Target, a DUF3240 domain-containing protein from Gammaproteobacteria: MLIQNNSLEQLLVVIAPVEIKDDLVDTLMSLECVSGFNFSEIGGYSKTHSQYDIGEQVQGYRKLQRFEIVHQSIEEAIILKALKKVCRNAQIRYWISPINSMGHI

Starting binder, a nanobody (VHH): QVQLVESGGGLVQPGGSLRLSCAASGFDSSKAGFNWYRQVPGQGLEWVTSITSRGIILYADSVKGRFTVSRDNPKSTVSLQMNSLKPEDTGVYYCMALRRIEGIIYHWGQGTQVTVSS

Co-folded model of the target and the binder:
């Protein structure tokens, strides 16, 4: 079987509310197909999300967590399904980009 | 030598059931995650279900409620109970094990054919 030889490296980026960070970390740590991930705290502006803000917020600004998960294309469905279970009631943005080349130096 | 052997495939009528088995040998399967994939005619490889070493289970939307994955660590086997089968479920079903040693190692079985037709 040559399935593994045809799998491509991909980058999954997930933008999530701070409130679900620990659940996201726990989920990612539980998956054998995730060898590791990075996160950072970011500020985000969204015209759509500003309508969920409580009274004292700056127009459309939220503190968010940005997760980076390098993975193989055959793992994408598994990771996304697991994340969707954690994020059922939250609108979580994500995107996936191909990785042309990666390694260690 | 690491080996995964699928069995239990066959021909079944729509609405019928099959139980697939994946027998693992040559490694400590109790610490591995297991996955079922299928190759459907005219389509690419499709993820079906996963069961992690800690017992977390995930299903593709197309099979949720009809398929049940389970593992028996003492017997080093993973099973896929497939109920309410549809012609769209026809394909070659592969068991895949994920091991976390100094990275992620993938082991694939040879596949077992499932055919759902009248």
């Amino acid at each position: 079987m040559l399935i593994q030889n045809n799998s491509l490296e991909q980058l999954l980026v997930v933008i999530a509310p701070v409130e679900i960070k620990d659940d996201l970390v726990d989920t990612l740590m539980s998956l054998e197909c995730v060898s590791g991930f990075n996160f950072s705290e970011i500020g985000g502006y969204s015209k759509t999300h500003s309508q969920y803000d409580i009274g004292e917020q700056v127009q459309g600004y939220r503190k968010l967590q940005r997760f980076e998960i390098v993975h193989q294309s055959i793992e994408e469905a598994i990771i996304l399904k697991a994340l969707k279970k954690v994020c059922r009631n939250a609108q979580i943005r994500y995107w996936i980009s191909p990785i042309n080349s990666m390694g260690h130096i | 030598q690491v080996q995964l052997v699928e069995s239990g495939g066959g021909l079944v009528q729509p609405g019928g059931s099959l139980r697939l088995s994946c027998a693992a040998s040559g490694f400590d399967s109790s610490k591995a995650g297991f996955n079922w994939y299928r190759q459907v005619p005219g389509q690419g490889l499709e993820w079906v279900t996963s069961i992690t070493s800690r017992g977390i289970i995930l299903y593709a939307d197309s099979v949720k409620g009809r398929f049940t994955v389970s593992r028996d660590n003492p017997k080093s086997t993973v099973s896929l109970q497939m109920n309410s089968l549809k012609p769209e479920d026809t394909g070659v079903y592969y068991c895949m094990a994920l091991r976390r040693i100094e990275g992620i190692i993938y082991h694939w079985g040879q596949g077992t054919q499932v055919t759902v037709s009248s």

The site combines a target loop running from Leu31 to Ser35, a helical face bearing Ile74, Glu75, Ala77, Ile78, Lys81, Ala82 and Lys85, and the N-terminal Met1 and Ile3. The nanobody meets the loop through CDR2 and CDR3, while its framework covers much of the helix and the N-terminus. Residues are numbered sequentially along each chain, not by an antibody scheme.

All structures and binding effects described here come from computation rather than measurement. Each variant is compared with the template, the best design so far, which is initially the starting nanobody.

## Variant 1: Ser53Glu

Ser53, in the binder's CDR2, hydrogen-bonds to target Glu32 through both backbone and side chain. Replacing it with glutamate is predicted to be harmless, and the template stays. The backbone bond survives, although the side-chain bond gives way to a close approach of two negative charges. The backbone bond may be the more important of the two.

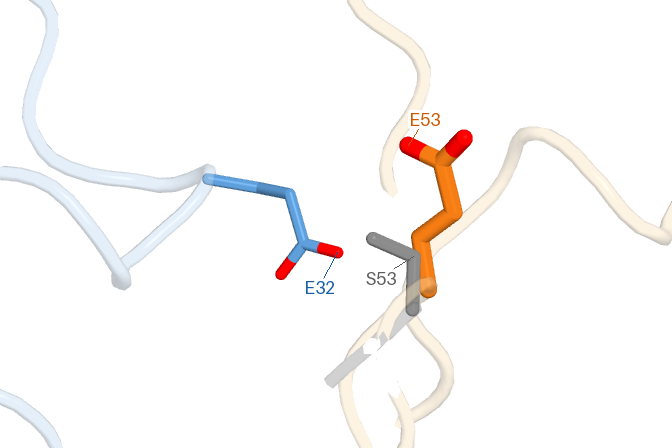
Ser53Glu beside target Glu32, with the old side chain in gray, the new one in orange and target residues in blue. Each close-up shows one of several predicted models, with close polar atoms joined by dashes; some don't hold up in repeat predictions, and the text doesn't count them.

## Variant 2: Leu98Tyr

Leu98 in CDR3 rests against target Cys33. With tyrosine here, computed binding is essentially unchanged. The ring reaches target Glu75 and Ile78 as well as Cys33, but binder Tyr106 loses contact with target Ile74, and binder Tyr94 with target Met1. These changes may cancel out.

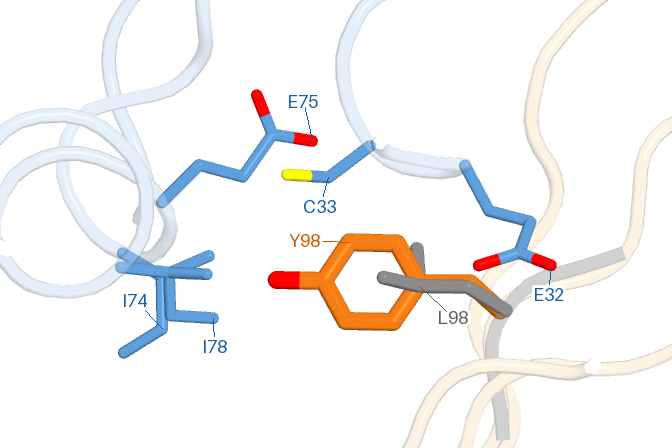
Leu98Tyr with target Glu32, Cys33, Ile74, Glu75 and Ile78.

## Variant 3: Leu58Pro

Leu58 in CDR2 lies against Lys81 and Ala82 of the target helix. Proline brings a large predicted loss, and no reliable binding pose emerges. It offers less reach than leucine and lacks a backbone NH, so it may both uncover the helix and distort the binder's strand.

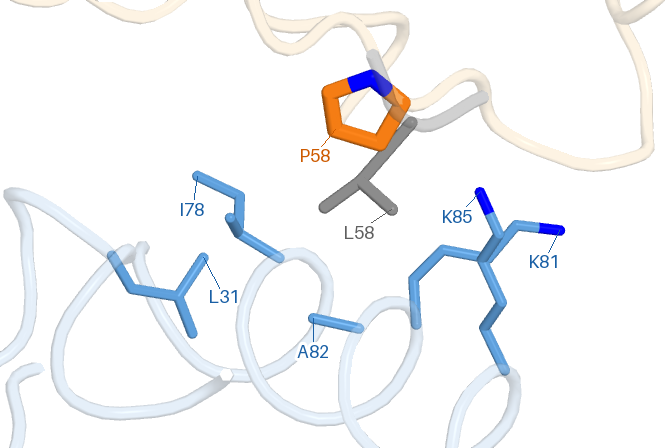
Leu58Pro near target Leu31, Ile78, Lys81, Ala82 and Lys85.

## Variant 4: Arg100His

Arg100 in CDR3 lies along target Glu32 and hydrogen-bonds to the backbone of target Val34. Histidine is strongly disfavored by the calculation, which cannot place the binder with confidence. The shorter, mostly neutral side chain probably cannot reproduce arginine's bond to the loop or complement the nearby acidic residue.

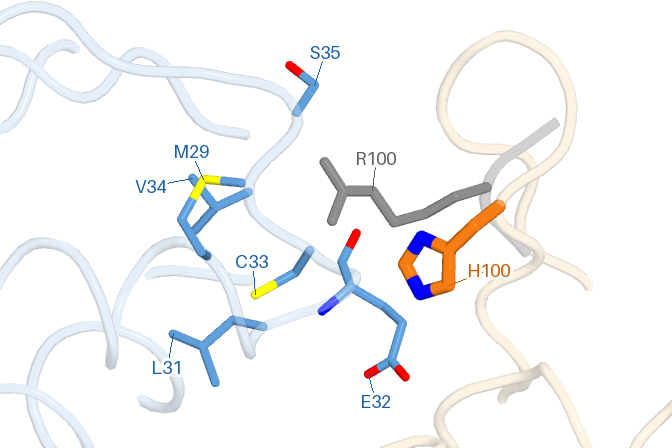
Arg100His, overlaid on the template's pose, with target Met29 and Leu31 through Ser35.

## Variant 5: Tyr59Arg

Tyr59 in CDR2 only grazes target Lys81. The predicted effect of arginine is strongly negative, leaving no dependable pose. So slight an original contact does not explain this; tyrosine may instead support the nanobody's own structure.

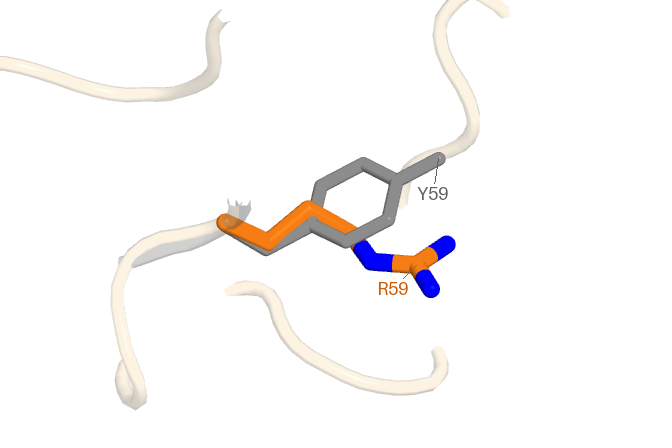
Tyr59Arg, overlaid on the template's pose, with no target residue near enough to be drawn.

## Variant 6: Leu58Tyr

Tyrosine replaces the CDR2 leucine that covers target Lys81 and Ala82. The calculation neither favors nor disfavors it, and the template is retained. Tyr58 keeps both contacts and extends to target Leu31 and Lys85. Unlike proline, it apparently preserves what leucine supplies, but the wider coverage adds no evident benefit.

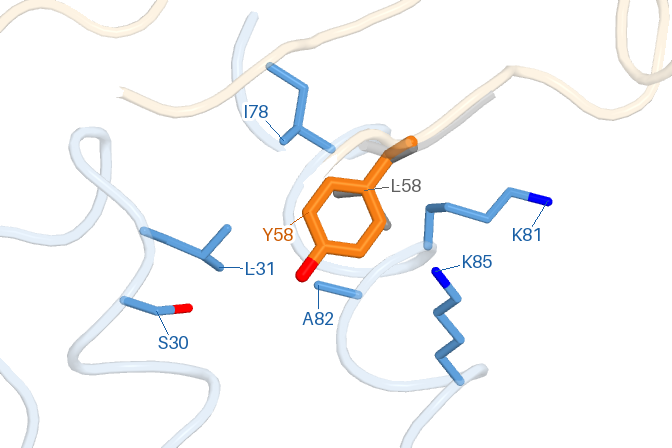
Leu58Tyr among target Ser30, Leu31, Ile78, Lys81, Ala82 and Lys85.

## Variant 7: Thr52Arg

Thr52 in CDR2 makes light contact with target Ser30, Leu31 and Glu32. Computed binding goes down when it becomes arginine. Yet Arg52 hydrogen-bonds to the backbone and side chain of Ser30 and lies against Leu31 and Glu32, and a few contacts appear elsewhere. The contacts do not account for the loss, though fitting a long, charged side chain here may carry a cost.

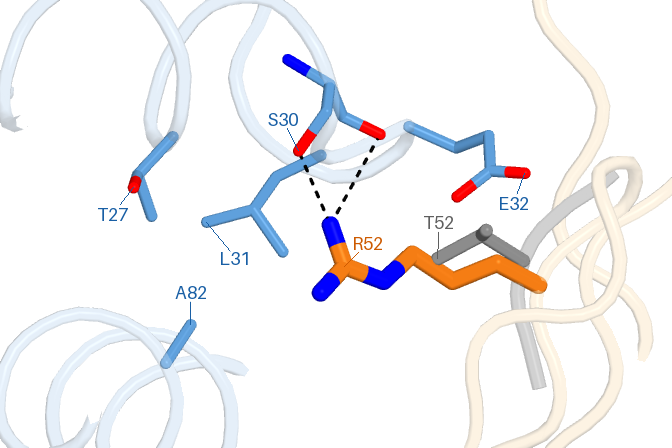
Thr52Arg with target Thr27, Ser30, Leu31, Glu32 and Ala82.

## Variant 8: Ser50Thr

Ser50 in CDR2 just brushes target Ile78. Threonine is predicted to be very harmful, and the complex has no trustworthy pose. Since the hydroxyl is retained, the added methyl group is the likely cause, suggesting little room for a branched side chain.

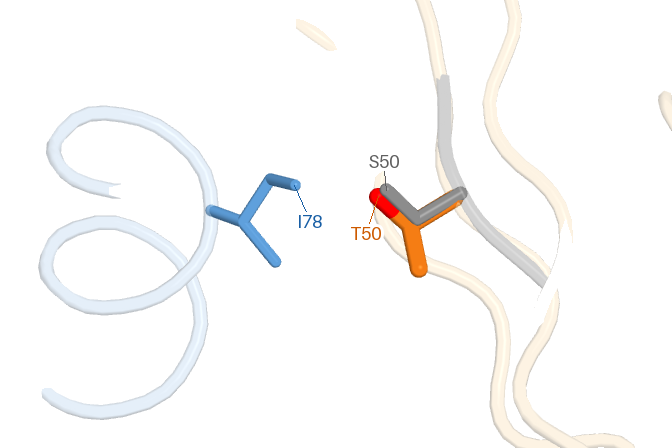
Ser50Thr, overlaid on the template's pose, beside target Ile78.

## Variant 9: Ser50Ile

The same serine, at the edge of contact with target Ile78, becomes isoleucine. The result is a large predicted loss, again without a credible pose. A hydrophobic residue might seem a natural partner for Ile78, but isoleucine is branched like threonine and larger still, so crowding is plausible.

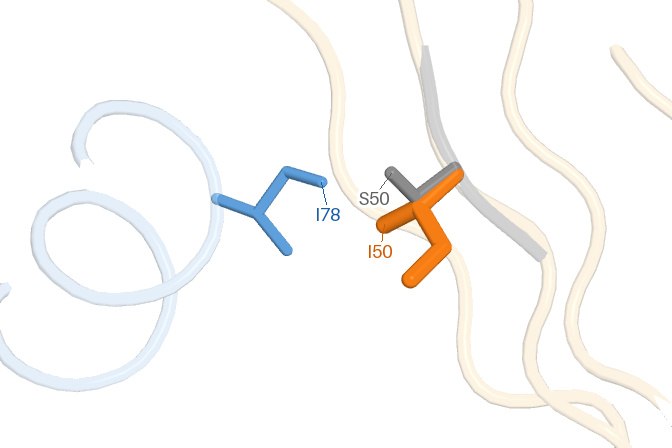
Ser50Ile, overlaid on the template's pose, beside target Ile78.

## Variant 10: Ile104Gly

Ile104 in CDR3 sits against target Cys33 and Ser35. Glycine has a negative predicted effect. The binder adopts a different pose, in which Gly104 only skims target Met29. Removing the side chain and making CDR3 more flexible probably loosens its hold on the target loop.

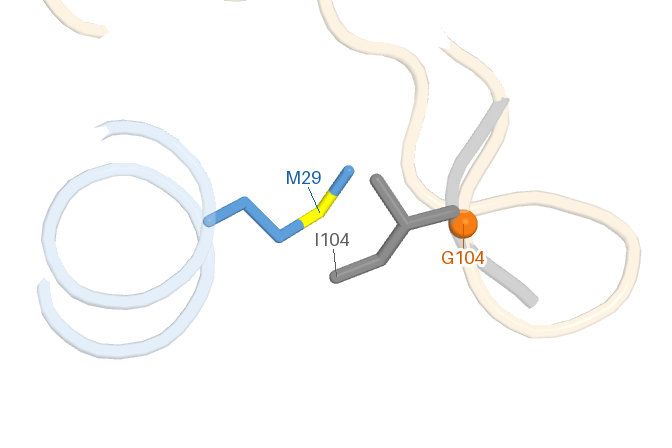
Ile104Gly near target Met29, with the previous binder overlaid on the new pose.

## Variant 11: Ser53Arg

Arginine replaces the CDR2 serine that bonds twice to target Glu32. The predicted effect is neutral, so the template is unchanged. Arg53 keeps the backbone hydrogen bond and forms a salt bridge with Glu32. Opposite charges at this position thus fare alike, suggesting that the shared backbone bond matters more than the side chain.

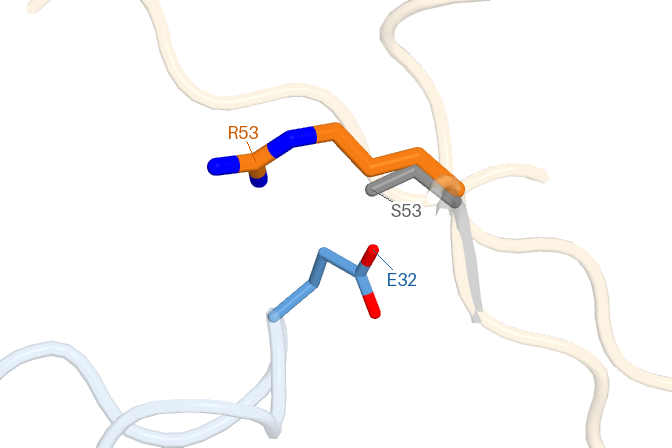
Ser53Arg beside target Glu32.

## Variant 12: Gly33Gln

Gly33 in the binder's CDR1 has only marginal contact with target Glu32. Glutamine yields a predicted gain, and this variant becomes the template. Gln33 lies against Glu32 and hydrogen-bonds to its backbone, while binder Tyr94 shifts from target Met1 to Ile3. The new side chain likely fills a gap and supplies a partner for an exposed backbone group of the loop.

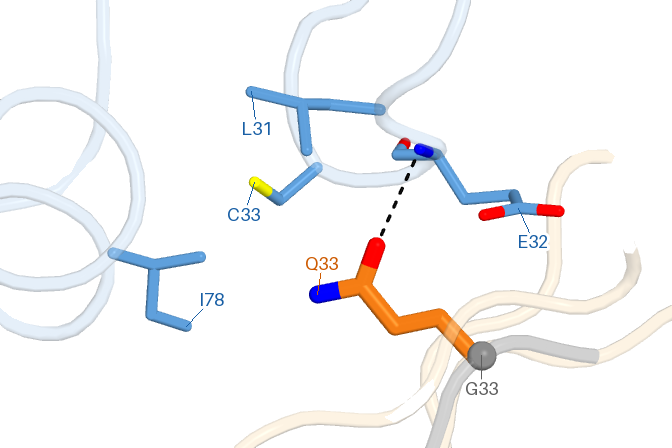
Gly33Gln with target Leu31, Glu32, Cys33 and Ile78.

## Variant 13: Thr52Lys

In the template carrying Gln33, Thr52 still lightly touches target Ser30, Leu31 and Glu32. Computed binding falls sharply with lysine, and no convincing pose is found. As with arginine, a long cationic side chain seems to fit poorly despite the nearby glutamate.

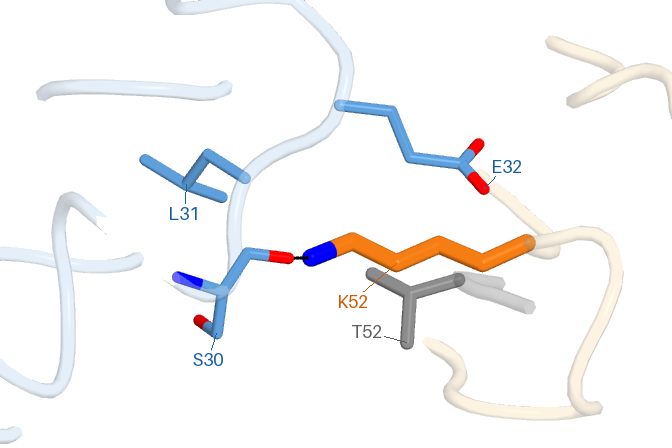
Thr52Lys with target Ser30, Leu31 and Glu32.

## Variant 14: Thr52Ser

Serine removes a methyl group from the threonine bordering target Ser30, Leu31 and Glu32. This substitution is disfavored by the calculation. Ser52 retains only a faint contact with Glu32; binder Gln33 loses its bond to the Glu32 backbone, and binder Tyr106 its contact with target Gln4. With longer and smaller residues both faring worse, threonine's particular shape may help organize its neighbors.

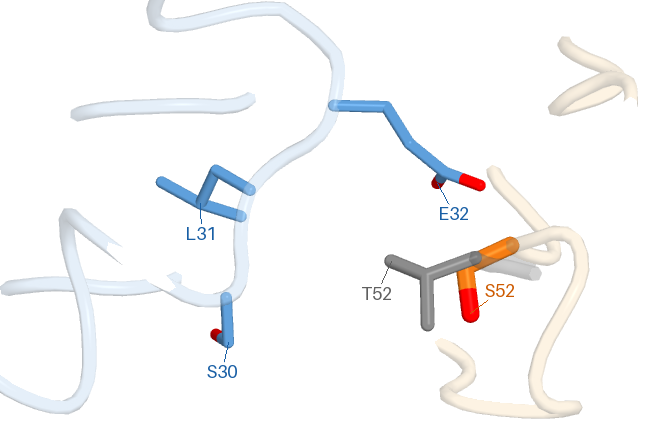
Thr52Ser with target Ser30, Leu31 and Glu32.

## Variant 15: Thr52Arg

Arginine again replaces the threonine next to target Ser30, Leu31 and Glu32, this time with binder Gln33 present. It is predicted to be very harmful, and the binder can no longer be placed reliably. The loss is more severe than on the starting template, perhaps because Gln33 occupies space that arginine would need.

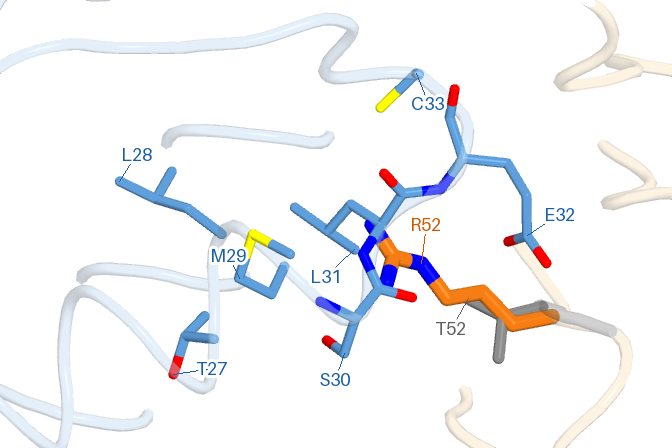
Thr52Arg, overlaid on the template's pose, with target Thr27 through Cys33.

## Variant 16: Ser50Ala

Alanine removes the hydroxyl from Ser50, which sits just within reach of target Ile78. Computed binding goes down, though less than it did with threonine or isoleucine on the starting template. Ala50 still brushes Ile78, and binder Tyr106 loses contact with target Gln4. These contacts explain little, but the three substitutions together suggest that both serine's small size and its hydroxyl matter.

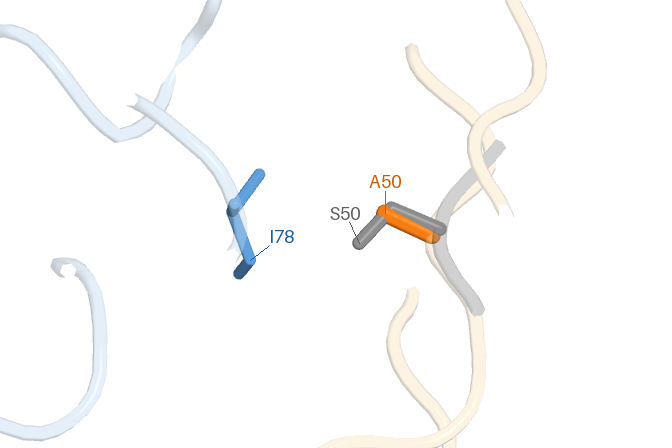
Ser50Ala beside target Ile78.

## Variant 17: Leu98His

Histidine replaces the CDR3 leucine resting on target Cys33. The predicted effect is positive, and the variant, carrying Gln33 and His98, becomes the template. His98 contacts target Glu32, Cys33 and Glu75 and hydrogen-bonds to Glu75. Binder Gln33 also gains contact with target Cys33, and binder Ile104 with target Val34, while binder Tyr106 leaves target Gln4.

A compact polar ring probably suits this spot between two glutamates, linking the target's loop and helix. Tyrosine reached Glu75 without a hydrogen bond or a predicted gain, although it was tested before Gln33 was introduced.

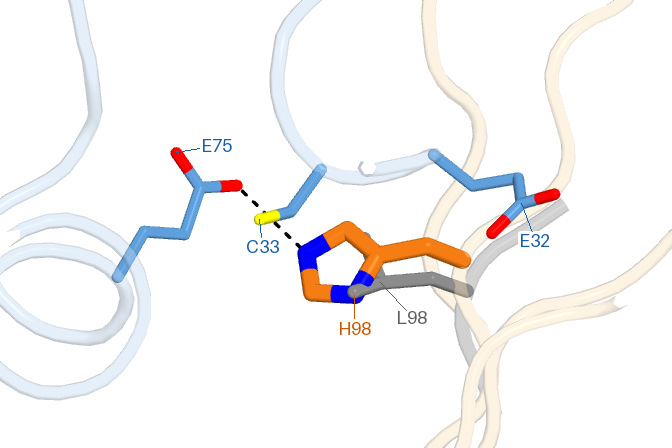
Leu98His with target Glu32, Cys33 and Glu75.

## Variant 18: Leu58Tyr

Tyrosine is placed at position 58 of the new template, where leucine still covers target Lys81 and Ala82. Computed binding stays about level, and the substitution is not carried forward. Tyr58 adds a contact with target Lys85, but binder Gln33 loses a hydrogen bond to the backbone of target Cys33. On both templates, leucine appears to be sufficient.

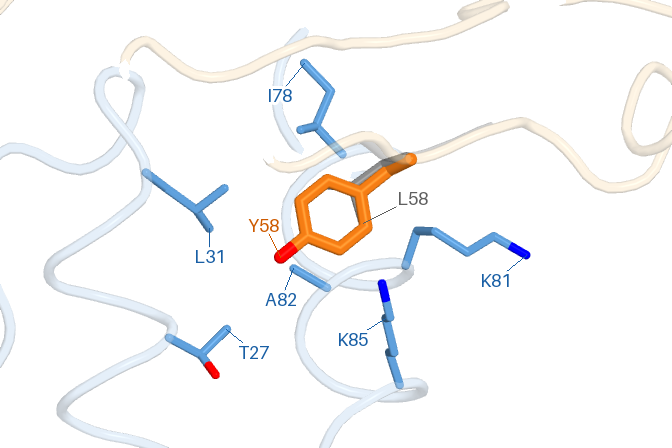
Leu58Tyr among target Thr27, Leu31, Ile78, Lys81, Ala82 and Lys85.

## Final design

The best design is variant 17, which combines Gly33Gln and Leu98His. It shows a large predicted gain over the starting nanobody, and its interface is modelled with confidence.

Final sequence: QVQLVESGGGLVQPGGSLRLSCAASGFDSSKAQFNWYRQVPGQGLEWVTSITSRGIILYADSVKGRFTVSRDNPKSTVSLQMNSLKPEDTGVYYCMAHRRIEGIIYHWGQGTQVTVSS

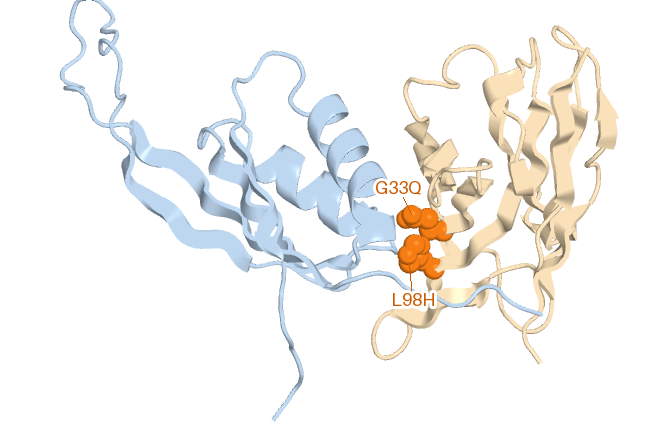
The final complex, with the target in pale blue, the binder in pale orange and the substituted side chains, Gln33 and His98, as orange spheres.

## What the predictions favor

At the target's Leu31 to Ser35 loop, the predictions favor hydrogen bonds to the backbone, supported by close packing. Binder Gln33 bonds to the backbone of target Glu32 and Cys33, and binder Arg100 to that of Leu31 and Val34. Binder His98 adds a polar ring that bonds to target Glu75, and binder Ile104 covers target Cys33 through Ser35. Position 53 bonds to target Glu32 through its own backbone and accepts serine, glutamate or arginine.

Along the target helix, binder position 58 suits a substantial hydrophobic or aromatic side chain over Lys81 and Ala82. Binder Trp47 covers target Ala77, Ile78 and Lys81, binder Tyr37 and Tyr106 meet target Ile74, and binder Asp61 forms a salt bridge with target Lys81. Binder Leu45, Tyr94 and Trp108 gather around target Ile3. Apart from position 58, these residues are never varied, so their roles rest on the modelled structure alone.

The predictions favor keeping binder Ser50, Thr52 and Tyr59, even though they hardly touch the target. They argue against branching or loss of the hydroxyl at 50, long basic residues or serine at 52, proline at 58, arginine at 59, histidine at 100 and glycine at 104. Extra contacts alone do not ensure a predicted gain: both retained substitutions add a hydrogen bond and packing at the target loop while leaving the main surrounding contacts in place.